Minibinder design against a Bacillales flavodoxin

The binder covers a largely helical patch on a flavodoxin from Bacillales. Aliphatic and aromatic side chains make up the middle of this surface, and lysines and arginines line its edge. The binder is a 63-residue, three-helix minibinder that meets the patch mainly through its first and third helices. All structures and binding effects described here are computed, and none has been measured.

Target sequence: MTHTIYIVLTKTGTLLSKAIGMYTGKEMNHASIAFDEGLFEMYSFGRRQLNNPLSGGFLREDAERGLFELADCVIYRCTISHYQYLDMMKIVRYMYWNRNRYKYNFIGLFGVVMQKEVRRERAYFCSQFVATLLKVGGLKVYQNPALMTPHCLAQLPYLEKVFAGKLADYLQGVRAPVMLYG

Starting binder sequence: MLEELKEILEAIAKNDDKALSAGGKAGLEYFEENVEYIKTDEEIDSLAEVIFDKFVDAVKKNQ

Predicted complex (target, then binder):
């Protein structure tokens, strides 16, 4: 039994976009991991409330809402074993149950700018989280997760690009018009 | 963590890129005005988040 996972890179103006986009302005600046084609089980780290600087942490993301409604994206996939999937999902479920104990790694974002690793307990930025989870699943990430960027994720050799364009258009193509996948 | 954050902000403030340097200086200014009131890990996280917003705003104004 195998599973397909999805790496969703977006241009959403998130926290990482502010740190990385200052150099390029044109690159994807947010990274999420999803466990279904419809992106109903999509996870990352970011602000839970955009206007509240104290709201950073672990999120189950809604691809139809907020900054995602108008977002450009590039979506990748890869196939993993059932055991790799179980290892990843154990961590995701633990983080979800304990989400109030997890926080956004803002100091780590400054570390990325200066190419300096900053490890903090129960703290991640978006691409750090995605890279960490891939590594937990036994996938090679080729970069220190604490220095991972969405661009670095896009370079992972086992990923297959399956979409580029508006996220809303992707969702229309994979979600049934009268049925929602839960 | 506080010492590491300060060192990073100081390094950014000395960066040759005008916008990054301005961001680092704005972040460091806020750090220095507020660090003596920080007692807990939660307060460190809050400080870092506010500093990040100050940093980004200053960078944008100098691009």
């Amino acid at each position: 039994m195998t599973h397909t996972i999805y790496i969703v890179l977006t241009k959403t103006g998130t926290l990482l976009s502010k740190a990385i986009g200052m150099y390029t302005g044109k690159e994807m600046n947010h990274a999420s991991i999803a466990f279904d084609e419809g992106l109903f089980e999509m996870y990352s780290f970011g602000r839970r409330q955009l206007n509240n600087p104290l709201s950073g942490g672990f999120l189950r993301e809604d691809a139809e809402r907020g900054l995602f409604e108008l977002a450009d994206c590039v979506i990748y996939r890869c196939t993993i074993s059932h055991y790799q999937y179980l290892d990843m999902m154990k961590i995701v479920r633990y983080m979800y149950w304990n989400r109030n104990r997890y926080k956004y790694n803002f100091i780590g974002l400054f570390g990325v700018v200066m190419q300096k690793e900053v490890r903090r307990e129960r703290a991640y930025f978006c691409s750090q989280f995605v890279a960490t989870l891939l590594k937990v699943g036994g996938l090679k990430v080729y970069q220190n997760p604490a220095l991972m960027t969405p661009h670095c994720l896009a370079q992972l050799p086992y990923l297959e690009k399956v979409f580029a364009g508006k996220l809303a258009d992707y969702l229309q193509g994979v979600r049934a018009p009268v049925m929602l996948y839960g | 963590m506080l010492e590491e954050l300060k060192e990073i902000l100081e390094a950014i403030a000395k960066n040759d890129d005008k916008a990054l340097s301005a961001g680092g200086k704005a972040g460091l200014e806020y750090f220095e005005e507020n660090v003596e009131y920080i007692k807990t890990d939660e307060e460190i996280d809050s400080l870092a988040e506010v500093i990040f917003d100050k940093f980004v705003d200053a960078v944008k104004k100098n691009q």

Each variant is built on the current lead and compared with it, beginning with the starting design. Substitutions always refer to the binder.

L20P and D45E are made together. L20, in binder helix 2, rests against target Y23. D45, in helix 3, lies against target K103 and forms salt bridges with both K103 and R120. The variant shows much poorer predicted binding and is dropped. It has no reliable modelled placement on the target, so its contacts are unknown. Proline lacks a backbone NH and may disrupt helix 2, while glutamate keeps the charge but moves it one carbon farther out. Either could be responsible.

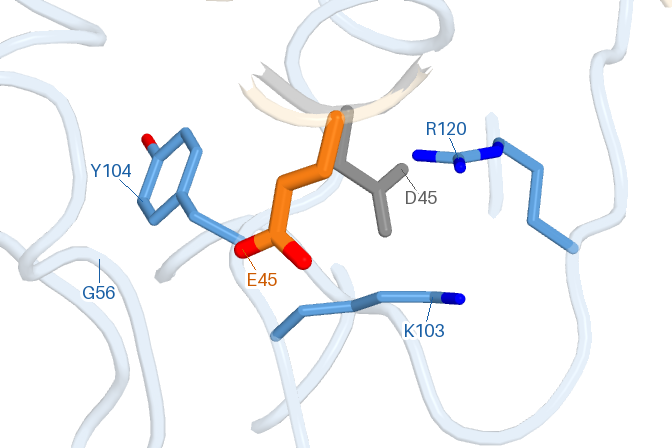
D45E near target K103 and R120, with the variant overlaid on the earlier design's pose; in the close-ups, the old side chain is gray, the new one orange and the target's residues blue. In every panel, a dashed line is a polar contact in that particular model; the text goes by what most predictions agree on, which may be fewer bonds.

Another variant combines E4P, D45E and F55Y. E4, in helix 1, touches target K116 and V118, D45 pairs with target K103 and R120, and F55, in helix 3, leans on target F110. The predicted effect on binding is unfavorable, and the starting design remains the current lead. Again the binding pose is uncertain. A proline could unsettle the start of helix 1, but D45E is common to both variants so far, and the three substitutions cannot be judged separately.

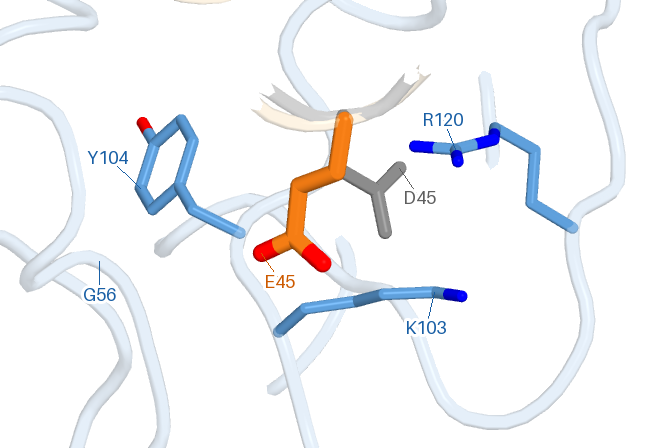
D45E beside target K103, Y104 and R120, with the variant superimposed on the earlier design's pose.

E7D and A48F alter both contact helices. E7, in helix 1, forms a salt bridge with target K116, and the methyl group of A48, in helix 3, sits against target I107. The predicted outcome is a large loss of affinity, so neither is kept. No dependable pose emerges. A phenyl ring may not fit where alanine meets the target helix, and the shorter aspartate may fall short of K116.

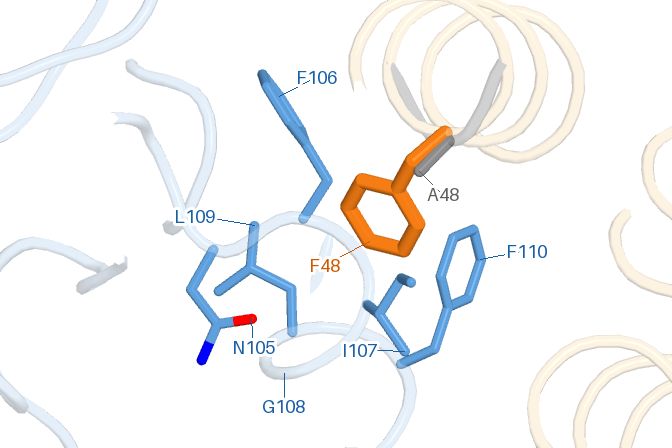
A48F next to target F106, I107 and F110, with the variant overlaid on the earlier design's pose.

D53K and F55M both lie in helix 3, where D53 makes salt bridges with target K18 and R47 and F55 contacts target F110. This variant shows poorer binding in the prediction and is set aside. Its position on the target is unresolved. Placing a lysine beside two positive residues plausibly turns attraction into repulsion, although trading an aromatic ring for a flexible methionine may also contribute.

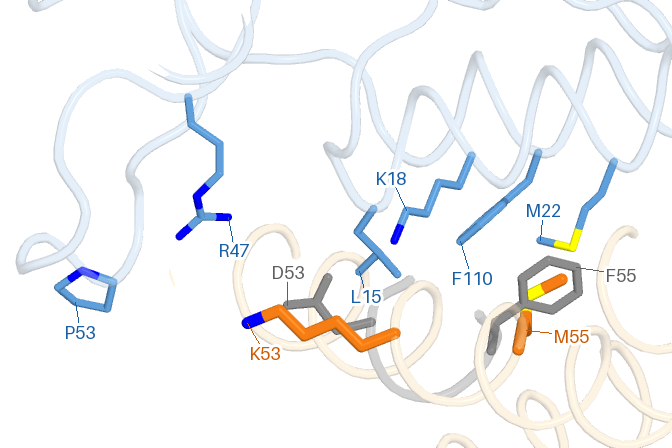
D53K and F55M with target residues including K18, R47 and F110.

L9D is a single substitution in helix 1, at a leucine that touches target F110. Its computed effect on binding is unfavorable, and it is not carried forward. The model cannot place this variant with confidence. The likely cause is that a carboxylate has to give up water to sit beside an aromatic ring and gets no charged partner in return. Aspartate also supports a helix less well than leucine.

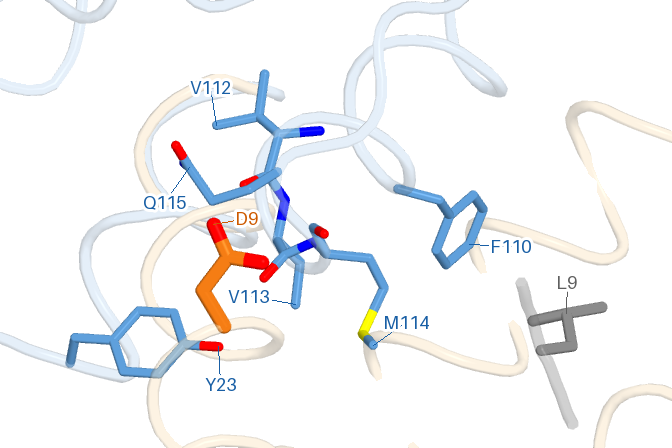
L9D near target F110, V113 and M114, with the variant superimposed on the earlier design's pose.

E4Y, I8L and F52W come as a set. In helix 1, E4 touches target K116 and V118, and I8 touches target F110. In helix 3, F52 lies among target K18, A19, F106, L109 and F110. The predicted outcome is a large gain of affinity, and this variant becomes the current lead. Y4 contacts only V118, while L8 reaches target G111, M114 and K116 as well as F110. W52 keeps F106, L109 and F110, and now packs against target L15 and hydrogen bonds to its backbone, something a phenylalanine side chain cannot do. Binder I12 also picks up target V113. Fuller coverage of the hydrophobic patch probably explains the gain, but no one substitution can take the credit.

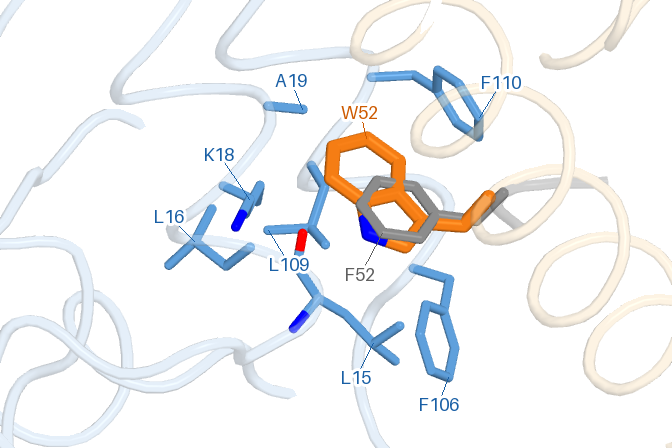
F52W among target L15, A19, F106, L109 and F110.

N15H and F55Y follow. N15, in the loop after helix 1, only grazes target Y23, and F55 now rests on target A19 and F110. The variant shows better predicted binding and takes over as the current lead, keeping both substitutions. H15 brushes target M114, and Y55 stays on F110. Tyrosine preserves the ring and adds a polar group, but these contacts do not explain the improvement or show which substitution provides it. F55Y was also part of an earlier variant that fared worse, a reminder that a group's result need not apply to each member.

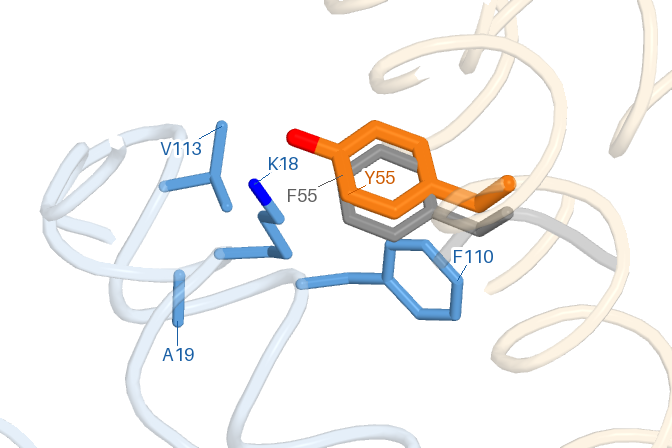
F55Y with target K18, A19, F110 and V113.

I51L moves the branch point of a helix 3 side chain that contacts target F110. The predicted effect on binding is favorable, and L51 joins the current lead. Leucine still touches F110, and the new contacts appear elsewhere: binder W52 and Y55 both reach target V113, and binder Q63 meets target K18. Leucine suits a helix better than the beta-branched isoleucine, and its shape may let the neighboring rings settle more closely onto the target.

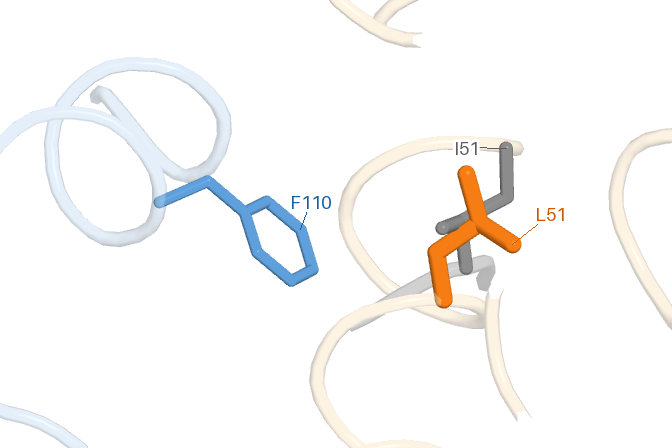
I51L beside target F110.

A11G is paired with V50I. A11, in helix 1, rests against target M114, while V50, in helix 3, has no consistent contact with the target. The prediction is essentially no change in affinity, and the current lead stands. G11 only skims M114, and I50 stays clear of the target. The W52 hydrogen bond to the target L15 backbone, missing from the current lead's model, reappears. The alanine's contact seems to be worth little, unless another change offsets its loss.

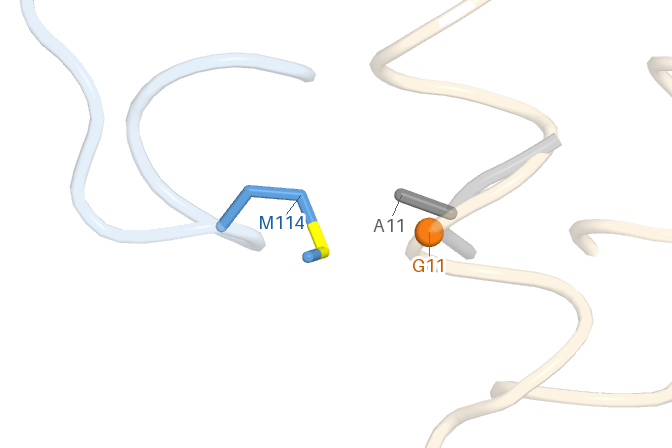
A11G next to target M114.

D16P replaces a binder loop residue that has no lasting contact with the target. The variant shows about the same predicted binding and is not adopted. P16 makes no regular contact either. This loop apparently accommodates proline's restricted backbone, and there is no interaction with the target to lose.

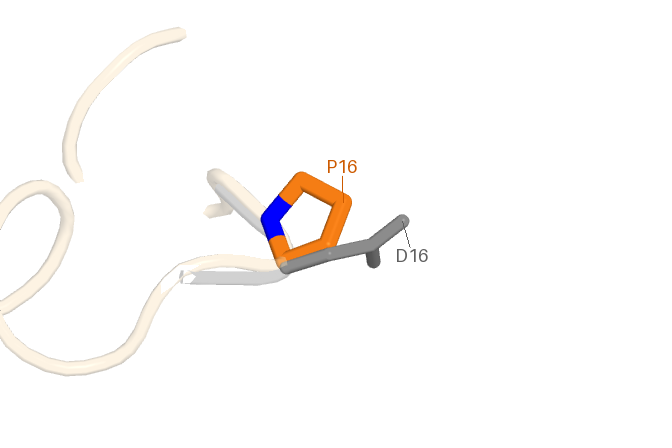
D16P, with no target residue near enough to be drawn.

L51Y puts a phenol ring in place of the helix 3 leucine that contacts target F110. The computed effect on binding is strongly unfavorable, so leucine stays. Y51 still touches F110, and binder V56 gains target A19. However, W52 loses target F106, E49 no longer packs against target R47, and D53 loses its salt bridge to R47. The larger side chain probably shifts helix 3, keeping its own contact at the expense of its neighbors.

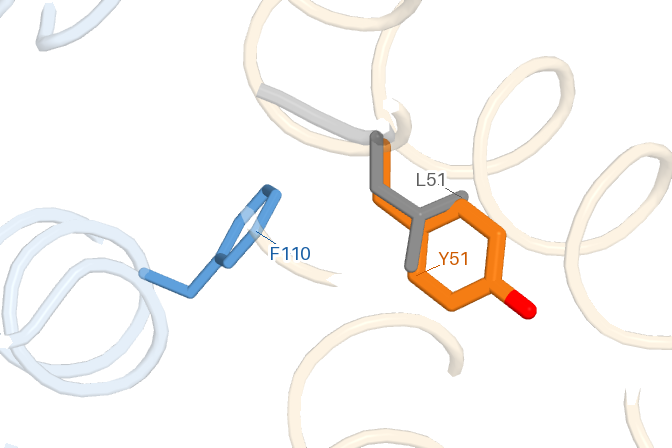
L51Y beside target F110.

M1K and A11Y are tested together. M1, at the binder's N terminus, lies against target I107 and R120, and A11 touches target M114. The predicted outcome is a large loss of affinity, and both are discarded. K1 gives up that packing and brings a positive charge close to R120. Y11 remains on M114, and W52 shows its hydrogen bond to the target L15 backbone. Charge repulsion is a reasonable explanation, though the bulk of tyrosine at position 11 may matter too.

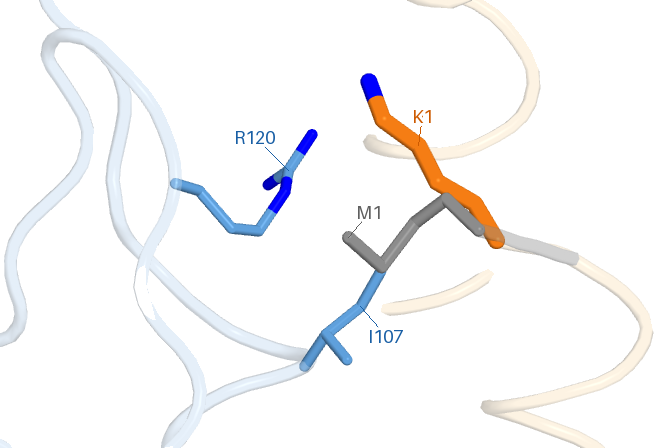
M1K with target I107 and R120.

D16P returns alongside D41E and K61A. None of the original residues, D16 in the loop or D41 and K61 in helix 3, holds a steady contact with the target. The variant shows roughly unchanged binding in the prediction, leaving the current lead in place. E41 reaches target R120 to form a salt bridge, while P16 and A61 remain off the interface. W52 again bonds to the target L15 backbone, and Q63 loses target K18. The extra ion pair may add little because it is probably exposed to water and D45 already pairs with R120.

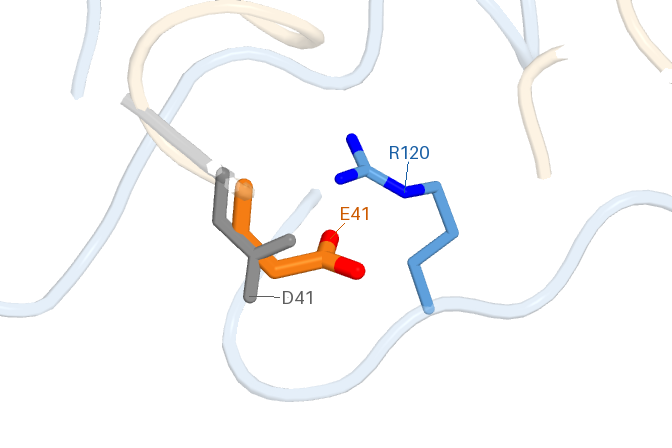
D41E and target R120.

L5F and L8Y introduce two aromatic rings into helix 1. L5 contacts target I107 and F110, and L8 fits against target F110, G111, M114 and K116. The predicted effect on binding is strongly unfavorable, and both leucines are retained. The variant has no trustworthy pose. Two rigid rings one turn apart probably overfill the space against the target helix, although either one could be the main obstacle.

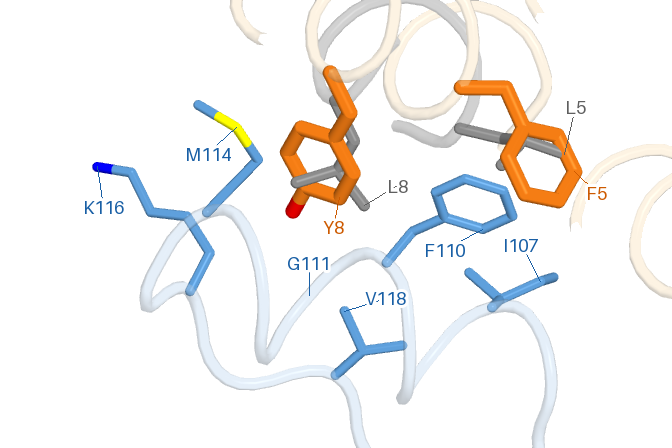
L5F and L8Y with target I107, F110, G111, M114 and K116.

L51F replaces the leucine next to target F110 with a ring that has no hydroxyl. The predicted outcome is a large loss of affinity, and the current lead is unchanged. F51 touches F110 and binder I44 gains target I107, but W52 and Y55 both lose target V113, the contacts that arrived with leucine. Since phenylalanine and tyrosine both fare badly here, ring size and shape are a likelier cause than polarity.

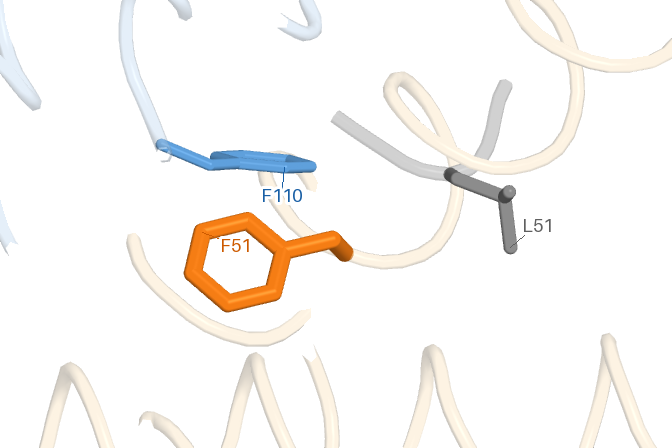
L51F beside target F110.

D45G removes the helix 3 side chain that packs against target K103 and forms salt bridges with K103 and R120. The variant shows much poorer predicted binding and is dropped. G45 makes only a glancing contact with R120. Binder E49 gains target L54, while Y55 loses target V113. Losing two salt bridges is the likely cost, perhaps compounded by glycine loosening the helix.

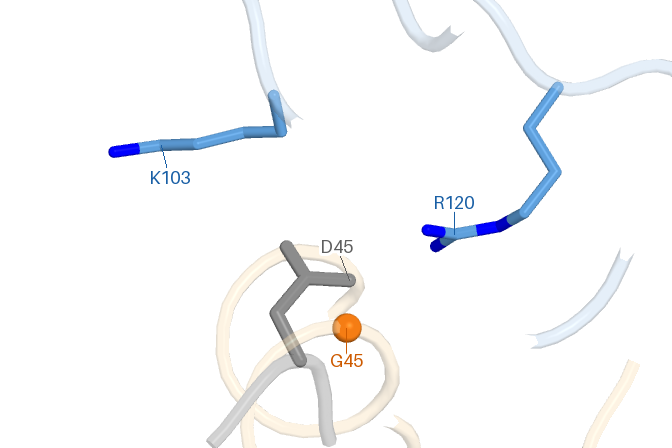
D45G with target K103 and R120.

The best design overall is the lead established by I51L, carrying E4Y, I8L, N15H, I51L, F52W and F55Y. Its modelled interface is confident, and it is predicted to bind far better than the starting design.

Final binder sequence: MLEYLKELLEAIAKHDDKALSAGGKAGLEYFEENVEYIKTDEEIDSLAEVLWDKYVDAVKKNQ

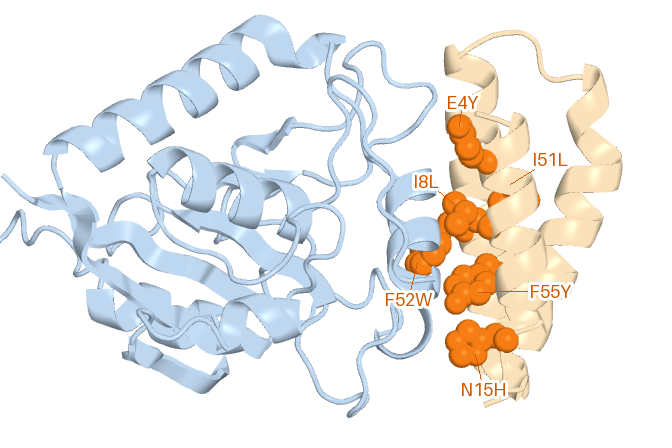
The final complex, with the target in pale blue, the binder in pale orange and the side chains that differ from the start as orange spheres.

The predictions favor a closely fitted hydrophobic face centered on target F110. From helix 1, binder L5, L8, L9 and I12 all touch that ring, and together they extend over target I107, V113 and M114. From helix 3, leucine is the best residue tried at position 51, and a small alanine at 48 meets target I107. The large rings sit at 52 and 55. In the final model, W52 spans target L15, A19, I20, F106, L109, F110 and V113, while Y55 covers A19, F110 and V113 and hydrogen bonds to the A19 backbone.

Around that core, the predictions favor acidic side chains facing the target's positive edge. D45 pairs with target K103 and R120 and has the clearest individual support, while E49 and D53 pair with target R47, and D17 with target K18. Binder positions 16, 41, 50 and 61 appear tolerant of the changes tried, with no predicted benefit.

The clearest things to avoid are an aromatic ring at 51, aspartate at 9 and glycine at 45. With less certainty, because they were tried only in combination, the predictions also disfavor prolines within helices, lysines at 1 or 53, glutamate at 45, and bulky rings at 5, 8, 11 or 48.